Scientist: Let's start with the sequences.
Target, a transcription activator effector-binding protein from Sphingobacteriaceae, possibly one domain of it: MKNQIIHSFPVIGITVRTSNADGSAAKDIPELWDRFWSANIAAQIPGVISNDVYSIYTAYDGDYTQPYTTLIGYRVENLDHIPEGLSGLLIEGGSYQQRSVKGNLLKGVVFDAWVDIWNSDIPRAYTSDFEVYGEKAQNPEDAVVDIYLSVKL
Starting binder, a nanobody: QVQLQESGGGLVQPGGSLRLSCAASGSTENIPRVGWYRQDPGKGRELVALIASSDKKDYAGSVKGRFTISRDNAKNTVYLEMSSLKPEDTAVYYCNAYRLKTVFRYEDFWGQGTQVTVSS

Structure prediction before any mutation:
Amino acid sequence: MKNQIIHSFPVIGITVRTSNADGSAAKDIPELWDRFWSANIAAQIPGVISNDVYSIYTAYDGDYTQPYTTLIGYRVENLDHIPEGLSGLLIEGGSYQQRSVKGNLLKGVVFDAWVDIWNSDIPRAYTSDFEVYGEKAQNPEDAVVDIYLSVKL
Amino acid sequence: QVQLQESGGGLVQPGGSLRLSCAASGSTENIPRVGWYRQDPGKGRELVALIASSDKKDYAGSVKGRFTISRDNAKNTVYLEMSSLKPEDTAVYYCNAYRLKTVFRYEDFWGQGTQVTVSS
């Protein structure tokens, strides 16, 4: 785990409003991923600058126990043209705590990392948090996924 | 296919204890977490506790210190030990799991529920 400053950057993708507290996220987030791939959302996003897929948690009503928005998408050059049905988001610059999750994604290692985060005393800012699925995440049985948590200074 | 069966509900006095069981059968591989949820009539469903495949746990604030979730992998069973029960804990308790078919596709499974009633 390490803290770093990240400059703001734009993403375009698809979204869902959800919550952990009522169990909706356990259905809504996988369904959003299914839409992302089955509707070939990647082909609809203009100005993609990286093949990394971002899973972003944002617009929190409070902490992780309150409603929030999930966006799945790509980092783009700008937000000038957002296709119908897609959403744009500018990730706020600031201090983030980064951690890498290694393992078999089908065994739920990313979820396991989130349970650690929820049980921790990390001073989360709850602006936007995100998971990065890059080249090292392509083999699900032996993947590396980077998690970035917005934190207070 | 995964089948979940809850048991252990019942009527109990305030301050009492109950142990709920969620027995899983069928193809139980690739289940990243199991959760207990509860629902009062006419209200939305509420997460009570969850346990990850690594045995890491998280609890709703309203039950922290009173409820304990655990798992017996040999029996494919998840337990919810409930103590210091209050009338506001009265609800149908559901066990939930999902199985990952791929990293991004899942199957969602719910049990039938077990009633817990805490009455003075």
What does the binder face?

Colleague: Mostly helices, with greasy and aromatic target residues (Trp33, Trp37, Leu105, Leu106, Phe111, Trp118) beside acidic ones (Asp34, Asp112, Asp116). Loop residues such as Ala21 and Gly108 border them. In the binder, CDR2 lies near Asp112 and Asp116, while CDR3 reaches Trp33, Trp37 and Leu106. Binder numbering simply counts along the chain. Everything here is computed, not measured: a structure prediction model supplies the poses, and its confidence in each interface stands in for binding. A variant replaces the incumbent, our best design so far, only if it is predicted to bind better.

Scientist: Take Ser54Tyr, in the binder's CDR2. Would you expect it to destabilise the binder–target complex?

Colleague: Yes, the complex is likely strongly destabilised. Ser54 hydrogen-bonds to the target's Asp112. The model finds no trustworthy placement for the variant, so Tyr54's contacts are unknown. Tyrosine's bulk may be the problem where a small polar residue fits.

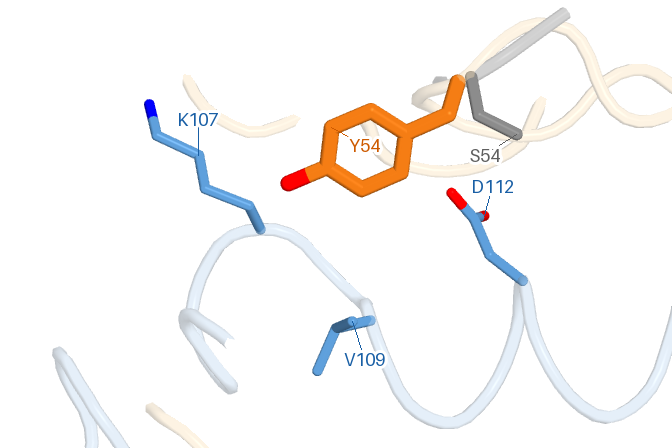
Close-up of Ser54Tyr, old side chain gray and new one orange, with target residues Lys107, Val109 and Asp112 in blue. These views use one predicted model apiece and draw its polar contacts as dashes; a bond that most other predictions lack is treated as absent in the text.

Scientist: Next, Arg33Gly in CDR1 with Val103Ile in CDR3. In terms of binding, is this variant an improvement or a regression over the incumbent?

Colleague: A regression, and a large one by prediction. Arg33 lies against the target's Phe111, and Val103 against Leu105 and Pro140. Glycine has no side chain to cover Phe111, which may contribute, but the pose is unreliable and the two substitutions can't be separated.

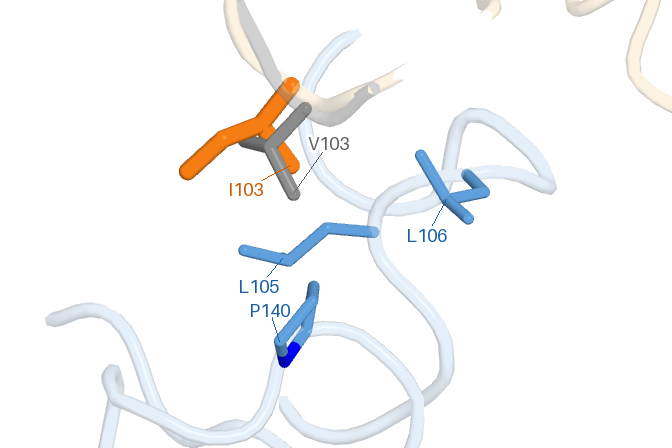
Close-up of Val103Ile near target residues Leu105, Leu106 and Pro140.

Scientist: Now Arg33Leu, Phe104Tyr and Tyr106Asn, the last two in CDR3. Does this variant represent an improvement in binding to the target?

Colleague: No, a large regression is predicted. Phe104 nestles among the target's Trp33, Trp37 and Tyr133. Tyr106 rests on Lys27 and Pro30, and its side chain hydrogen-bonds to Lys27's backbone. Tyrosine's added hydroxyl may suit that aromatic pocket poorly. With three changes and no dependable pose, that stays a guess.

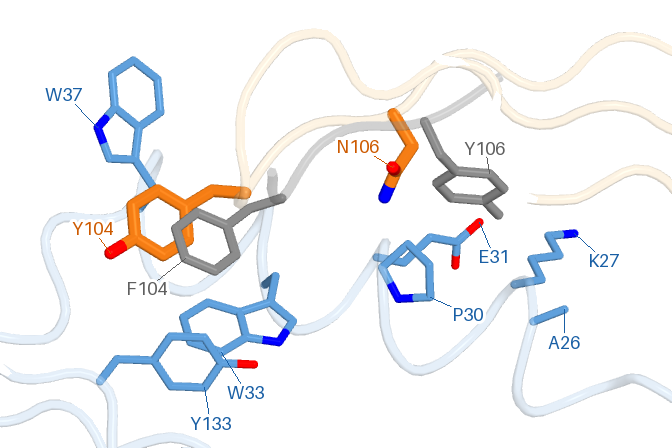
Close-up of Phe104Tyr and Tyr106Asn, with target residues including Pro30, Trp33, Trp37 and Tyr133.

Scientist: Would you expect Arg33Tyr with Lys56Arg, in CDR1 and CDR2, to destabilise the complex?

Colleague: Yes, the complex is likely destabilised, and severely. Lys56 forms salt bridges with the target's Asp112 and Asp116 and also touches Val115. Arginine keeps the positive charge, so charge alone doesn't explain the result. Nor do we get a reliable pose, or a way to divide the blame with Arg33Tyr.

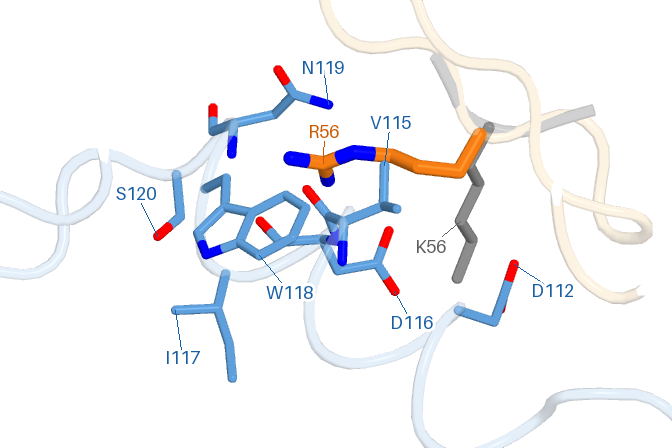
Lys56Arg laid onto the earlier design's pose, near target residues Asp112, Val115 and Asp116.

Scientist: Asn30Ser, Arg33Thr and Tyr106Lys: two in CDR1, one in CDR3. Is this variant an improvement or a regression?

Colleague: A regression, again predicted to be large. Asn30 only grazes the target's Leu106 and Lys107, so Arg33 and Tyr106 have more contact to lose. Lys106 would also put a positive charge near the target's Lys27, a plausible source of repulsion. The new pose is too uncertain to confirm it.

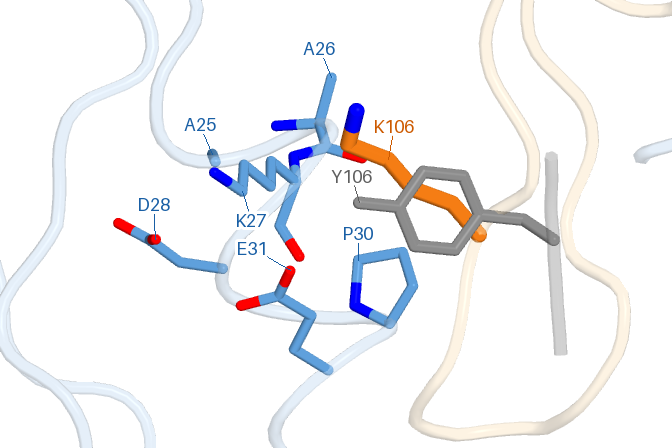
Tyr106Lys laid onto the earlier design's pose, near target residues Ala26, Lys27 and Pro30.

Scientist: What about Asp58Thr in CDR2 with Tyr98Phe and Thr102Asn in CDR3? Does it represent an improvement in binding?

Colleague: No, a regression is predicted, though not among the most severe. Asp58 hydrogen-bonds to the target's Tyr64, Tyr98 sits on Ala26, and Thr102 has only glancing contact with Leu106. Without a confident pose, the contacts can't say which change matters.

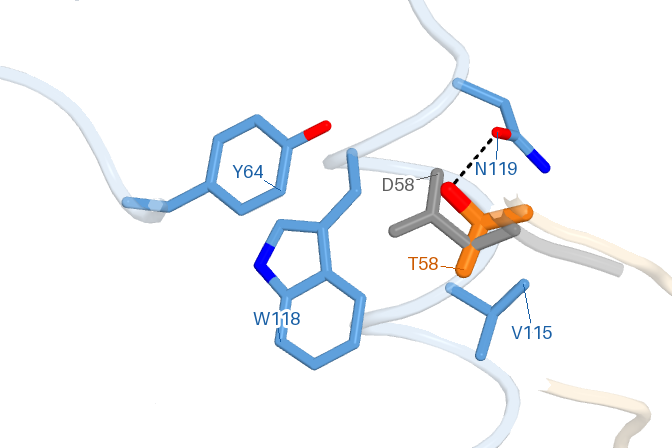
Close-up of Asp58Thr near target residues Tyr64, Val115, Trp118 and Asn119.

Scientist: Would you expect Asp58Leu with Val103Pro to destabilise the complex?

Colleague: No, the complex is likely stabilised, by a large margin. Leu58 gives up the hydrogen bond to the target's Tyr64 and covers Trp118 instead. Pro103 keeps Leu105 and Pro140 and adds Leu106. Greasy side chains against greasy target residues probably help, though the pair shares the credit. Both substitutions carry forward, even though framework Leu47 loses its packing on the target's Ala21.

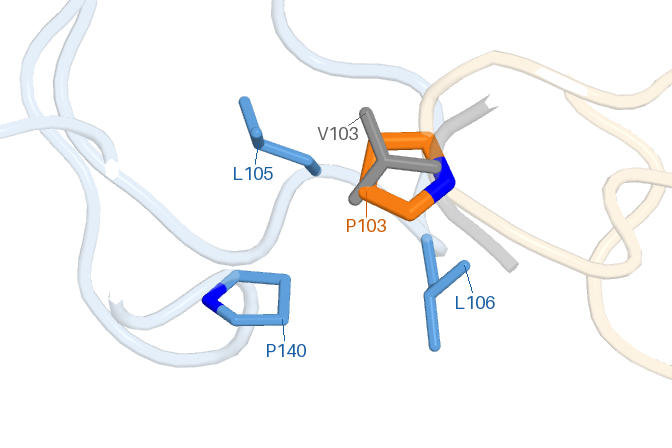
Close-up of Val103Pro near target residues Leu105, Leu106 and Pro140.

Scientist: On that new incumbent, try Pro32Ile in CDR1 with Arg105Lys and Asp108Thr in CDR3. Improvement or regression?

Colleague: An improvement, by prediction. Pro32 touched only the target's Phe111; Ile32 also reaches Lys107 and Gly108. Lys105 preserves the salt bridge with Asp34, and Thr108 grazes Ala26 where Asp108 had no steady contact. Broader greasy cover from Ile32 may help, but the three aren't separated. There is a cost: Lys56 loses its salt bridge with Asp112, keeping the one with Asp116. All three substitutions carry forward.

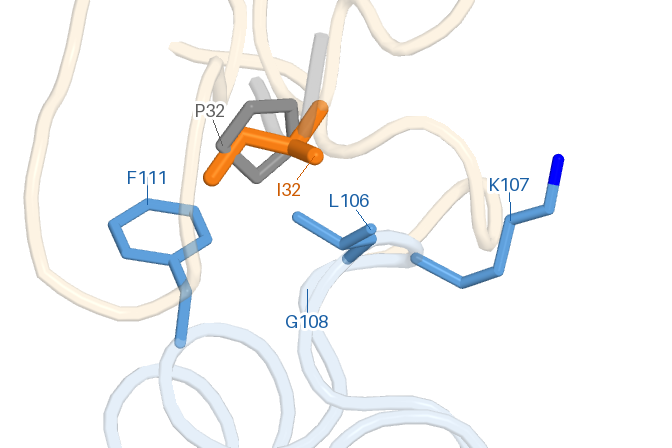
Close-up of Pro32Ile near target residues Leu106, Lys107, Gly108 and Phe111.

Scientist: Does Ser54Asn with Tyr106Val represent an improvement in binding?

Colleague: No, a regression is predicted. Asn54 packs on the target's Asp112 but loses Ser54's hydrogen bond to it, while neighbouring Ser53 gains one. Val106 still rests on Pro30. Lys56 no longer packs on Asp112 or Val115, so the larger Asn54 may disturb its surroundings. Tyr106Val could share the blame.

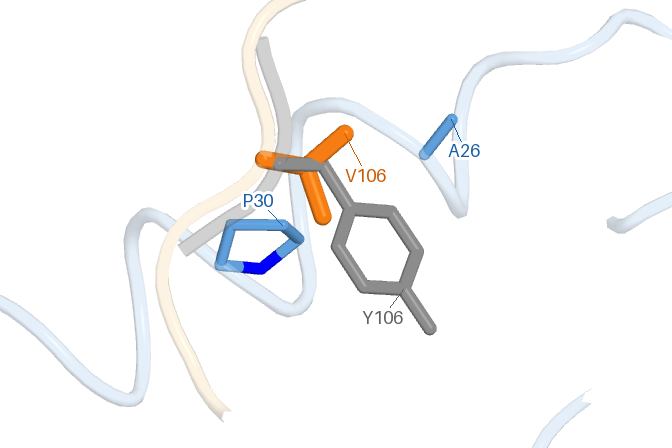
Close-up of Tyr106Val near target residues Ala26 and Pro30.

Scientist: Three in CDR2: Ser54Tyr, Lys57Ile and Leu58Ile. Would you expect them to destabilise the complex?

Colleague: Yes, the complex is likely strongly destabilised. Tyr54 loses the hydrogen bond to the target's Asp112 and merely skims its surroundings. Ile57 keeps the backbone hydrogen bond to Asn119, and Ile58 holds Trp118 while adding Val115. Tyr54 is the likeliest culprit, since the same substitution fared badly alone in the starting design.

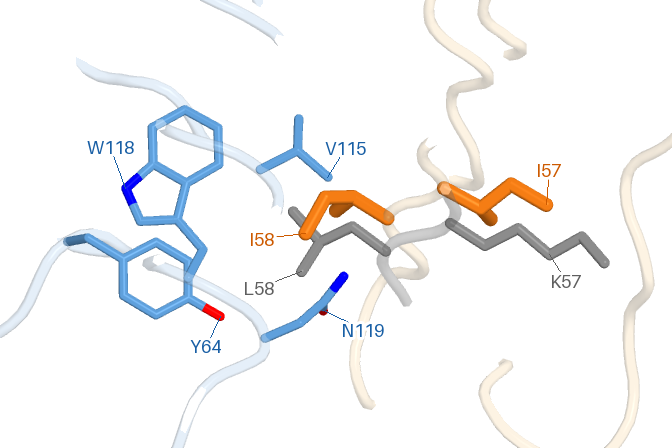
Close-up of Lys57Ile and Leu58Ile near target residues Tyr64, Val115, Trp118 and Asn119.

Scientist: Thr108Arg, alone, in CDR3. Improvement or regression?

Colleague: A regression, by prediction. Arg108 makes more contact than Thr108 did, packing on the target's Ala26 and Lys27. But Lys27 is also positive, so repulsion may outweigh the added contact.

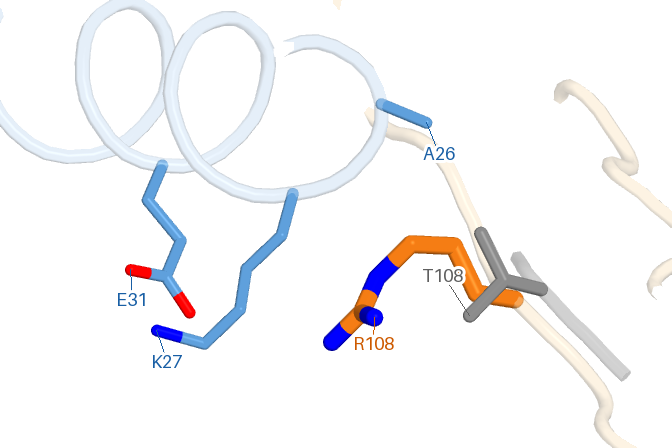
Close-up of Thr108Arg near target residues Ala26, Lys27 and Glu31.

Scientist: And Lys105Pro, also alone? Does it represent an improvement in binding?

Colleague: No, a regression is predicted. Pro105 packs on the target's Pro30 and Asp34, but it has no charge with which to replace Lys105's salt bridge to Asp34. That loss probably matters most.

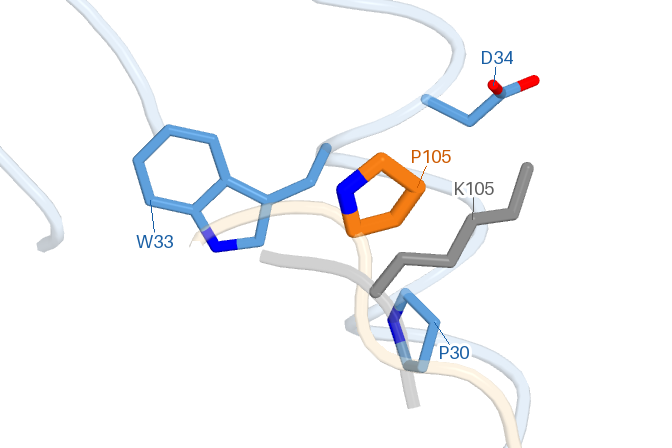
Close-up of Lys105Pro near target residues Pro30, Trp33 and Asp34.

Scientist: Would you expect Asn30Ala in CDR1 to destabilise the complex?

Colleague: No, complex stability likely stays about the same. Asn30 only brushed the target's Leu106 and Lys107, and Ala30 has no steady contact, so there was probably little to lose. The incumbent keeps Asn30.

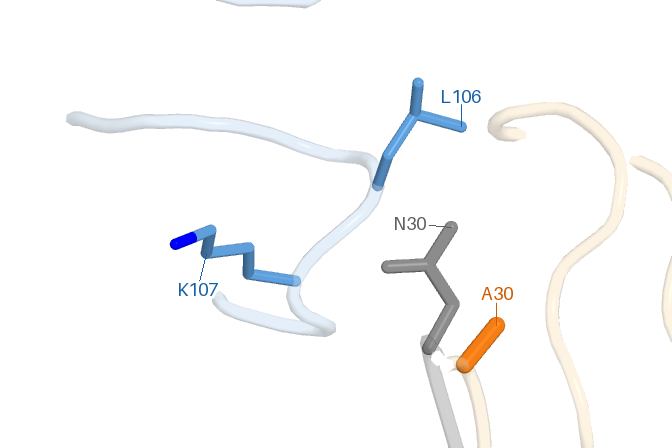
Close-up of Asn30Ala near target residues Leu106 and Lys107.

Scientist: Now Ile32Leu, Lys56Ile and Leu100Met, one in each CDR. Improvement or regression?

Colleague: A regression, predicted to be large. Ile56 still packs on the target's Asp112 and Val115 but cannot form the salt bridge with Asp116. Leu32 keeps only Gly108, while Met100 holds Leu106 and adds Leu105. Losing a positive charge beside acidic residues is a likely factor, though not an isolated one.

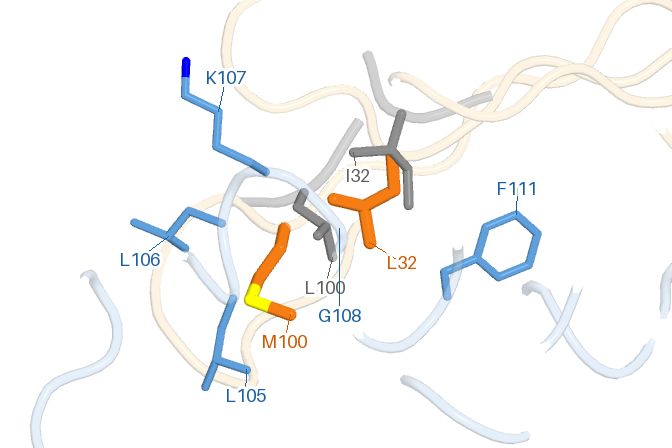
Close-up of Ile32Leu and Leu100Met near target residues Leu105, Leu106, Lys107, Gly108 and Phe111.

Scientist: Does Tyr106Ala, on its own, represent an improvement in binding?

Colleague: Yes, an improvement is predicted, and Ala106 carries forward. It still rests on the target's Pro30, so a small side chain may be all this spot needs. The contacts don't explain the gain itself; Ile32 even loses Phe111.

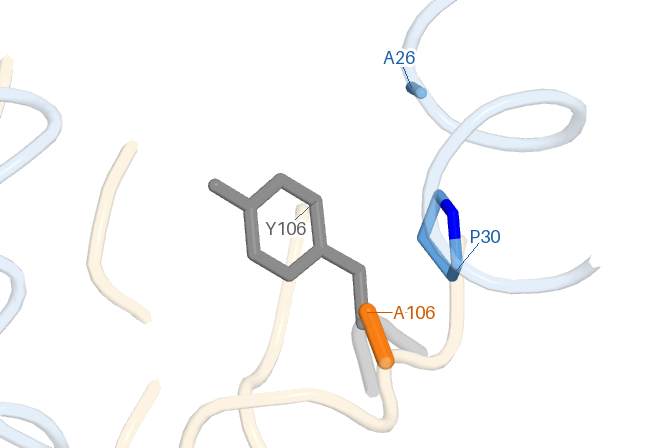
Close-up of Tyr106Ala near target residues Ala26 and Pro30.

Scientist: Would you expect Thr102Ser in CDR3 to destabilise the complex?

Colleague: No, stability likely stays about the same. Both side chains are small and polar, and both only skim the target's Leu106. Thr102 stays.

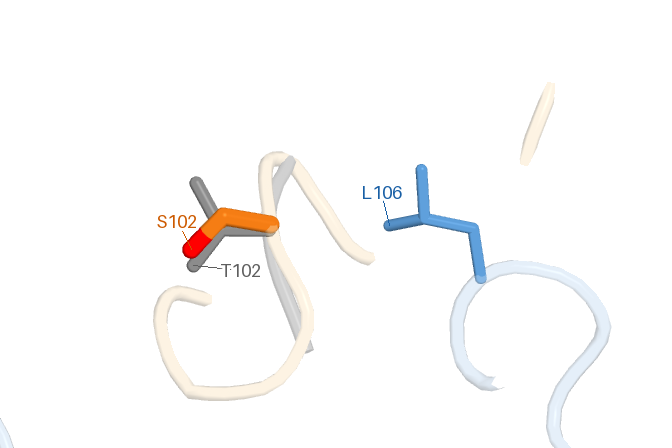
Close-up of Thr102Ser near target residue Leu106.

Scientist: Thr102Ser again, now with Ala106Tyr. Improvement or regression?

Colleague: A regression, by prediction. Tyr106 packs on the target's Pro30 just as Ala106 does. Since Thr102Ser alone changed little, the returning tyrosine probably accounts for the drop, and its extra bulk seems unhelpful.

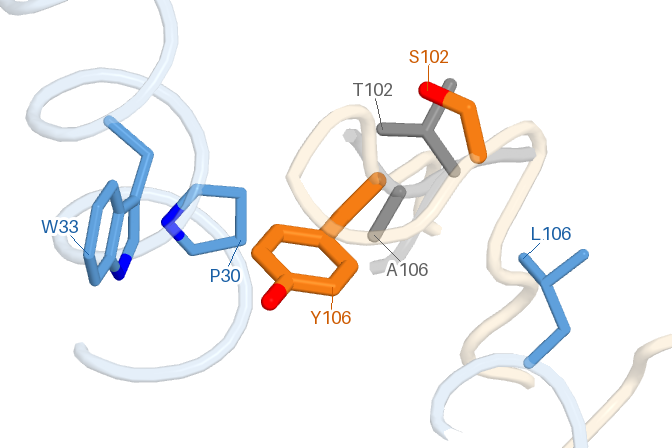
Close-up of Thr102Ser and Ala106Tyr near target residues Pro30, Trp33 and Leu106.

Scientist: Lys57Ser in CDR2 with Leu100His and Phe104Leu in CDR3: does this represent an improvement in binding?

Colleague: No, a regression is predicted. Leu104 keeps the target's Trp37 but loses Trp33 and Tyr133, perhaps because it lacks phenylalanine's aromatic ring. His100 gains hydrogen bonds to the backbone of Leu105 and Leu106, and Ser57 keeps its backbone bond to Asn119. Those don't rescue the trio.

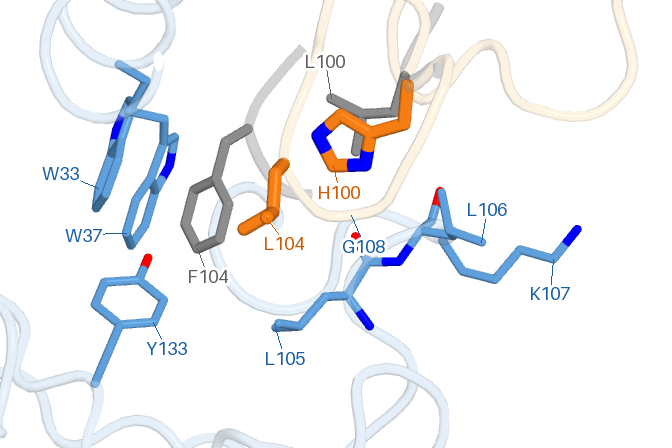
Close-up of Leu100His and Phe104Leu, with target residues including Trp33, Trp37, Leu106 and Tyr133.

Scientist: So which design finishes as the overall best?

Colleague: The Tyr106Ala variant, which also carries Pro32Ile, Asp58Leu, Val103Pro, Arg105Lys and Asp108Thr. It is predicted to bind far better than the start.
Final binder: QVQLQESGGGLVQPGGSLRLSCAASGSTENIIRVGWYRQDPGKGRELVALIASSDKKLYAGSVKGRFTISRDNAKNTVYLEMSSLKPEDTAVYYCNAYRLKTPFKAETFWGQGTQVTVSS

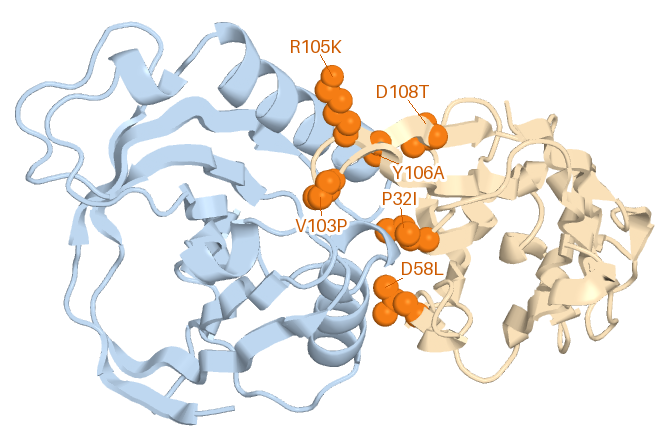
The whole final complex, target pale blue and binder pale orange, with side chains that differ from the start as orange spheres.

Scientist: What does this target want from a binder?

Colleague: In CDR2, the predictions favor a small polar Ser54 at the target's Asp112, and Lys56 near Asp112 and Asp116. Arginine and isoleucine at 56 both appeared in losing variants, but always with other changes. Leu58 suits Trp118. At 57, the backbone makes the contact, and the side chain's role is unresolved.

In CDR3, they favor Phe104 among the target's Trp33, Trp37 and Tyr133, and Pro103 and Leu100 along the Leu105–Leu106 stretch, though none of these was tested alone. A positive charge at 105 pairs with Asp34; proline there is disfavored. Keep 106 small, with alanine the best supported, and avoid arginine at 108, near Lys27.

In CDR1, Ile32 looks useful beside Lys107 and Gly108. Arg33 is worth keeping against Phe111: every variant that replaced it fell far behind, though never by that change alone. Positions 30 and 102 tolerate the small swaps tried alone, Asn30Ala and Thr102Ser. Above all, more contact isn't automatically better: Arg108 gained contacts and was still predicted to bind worse.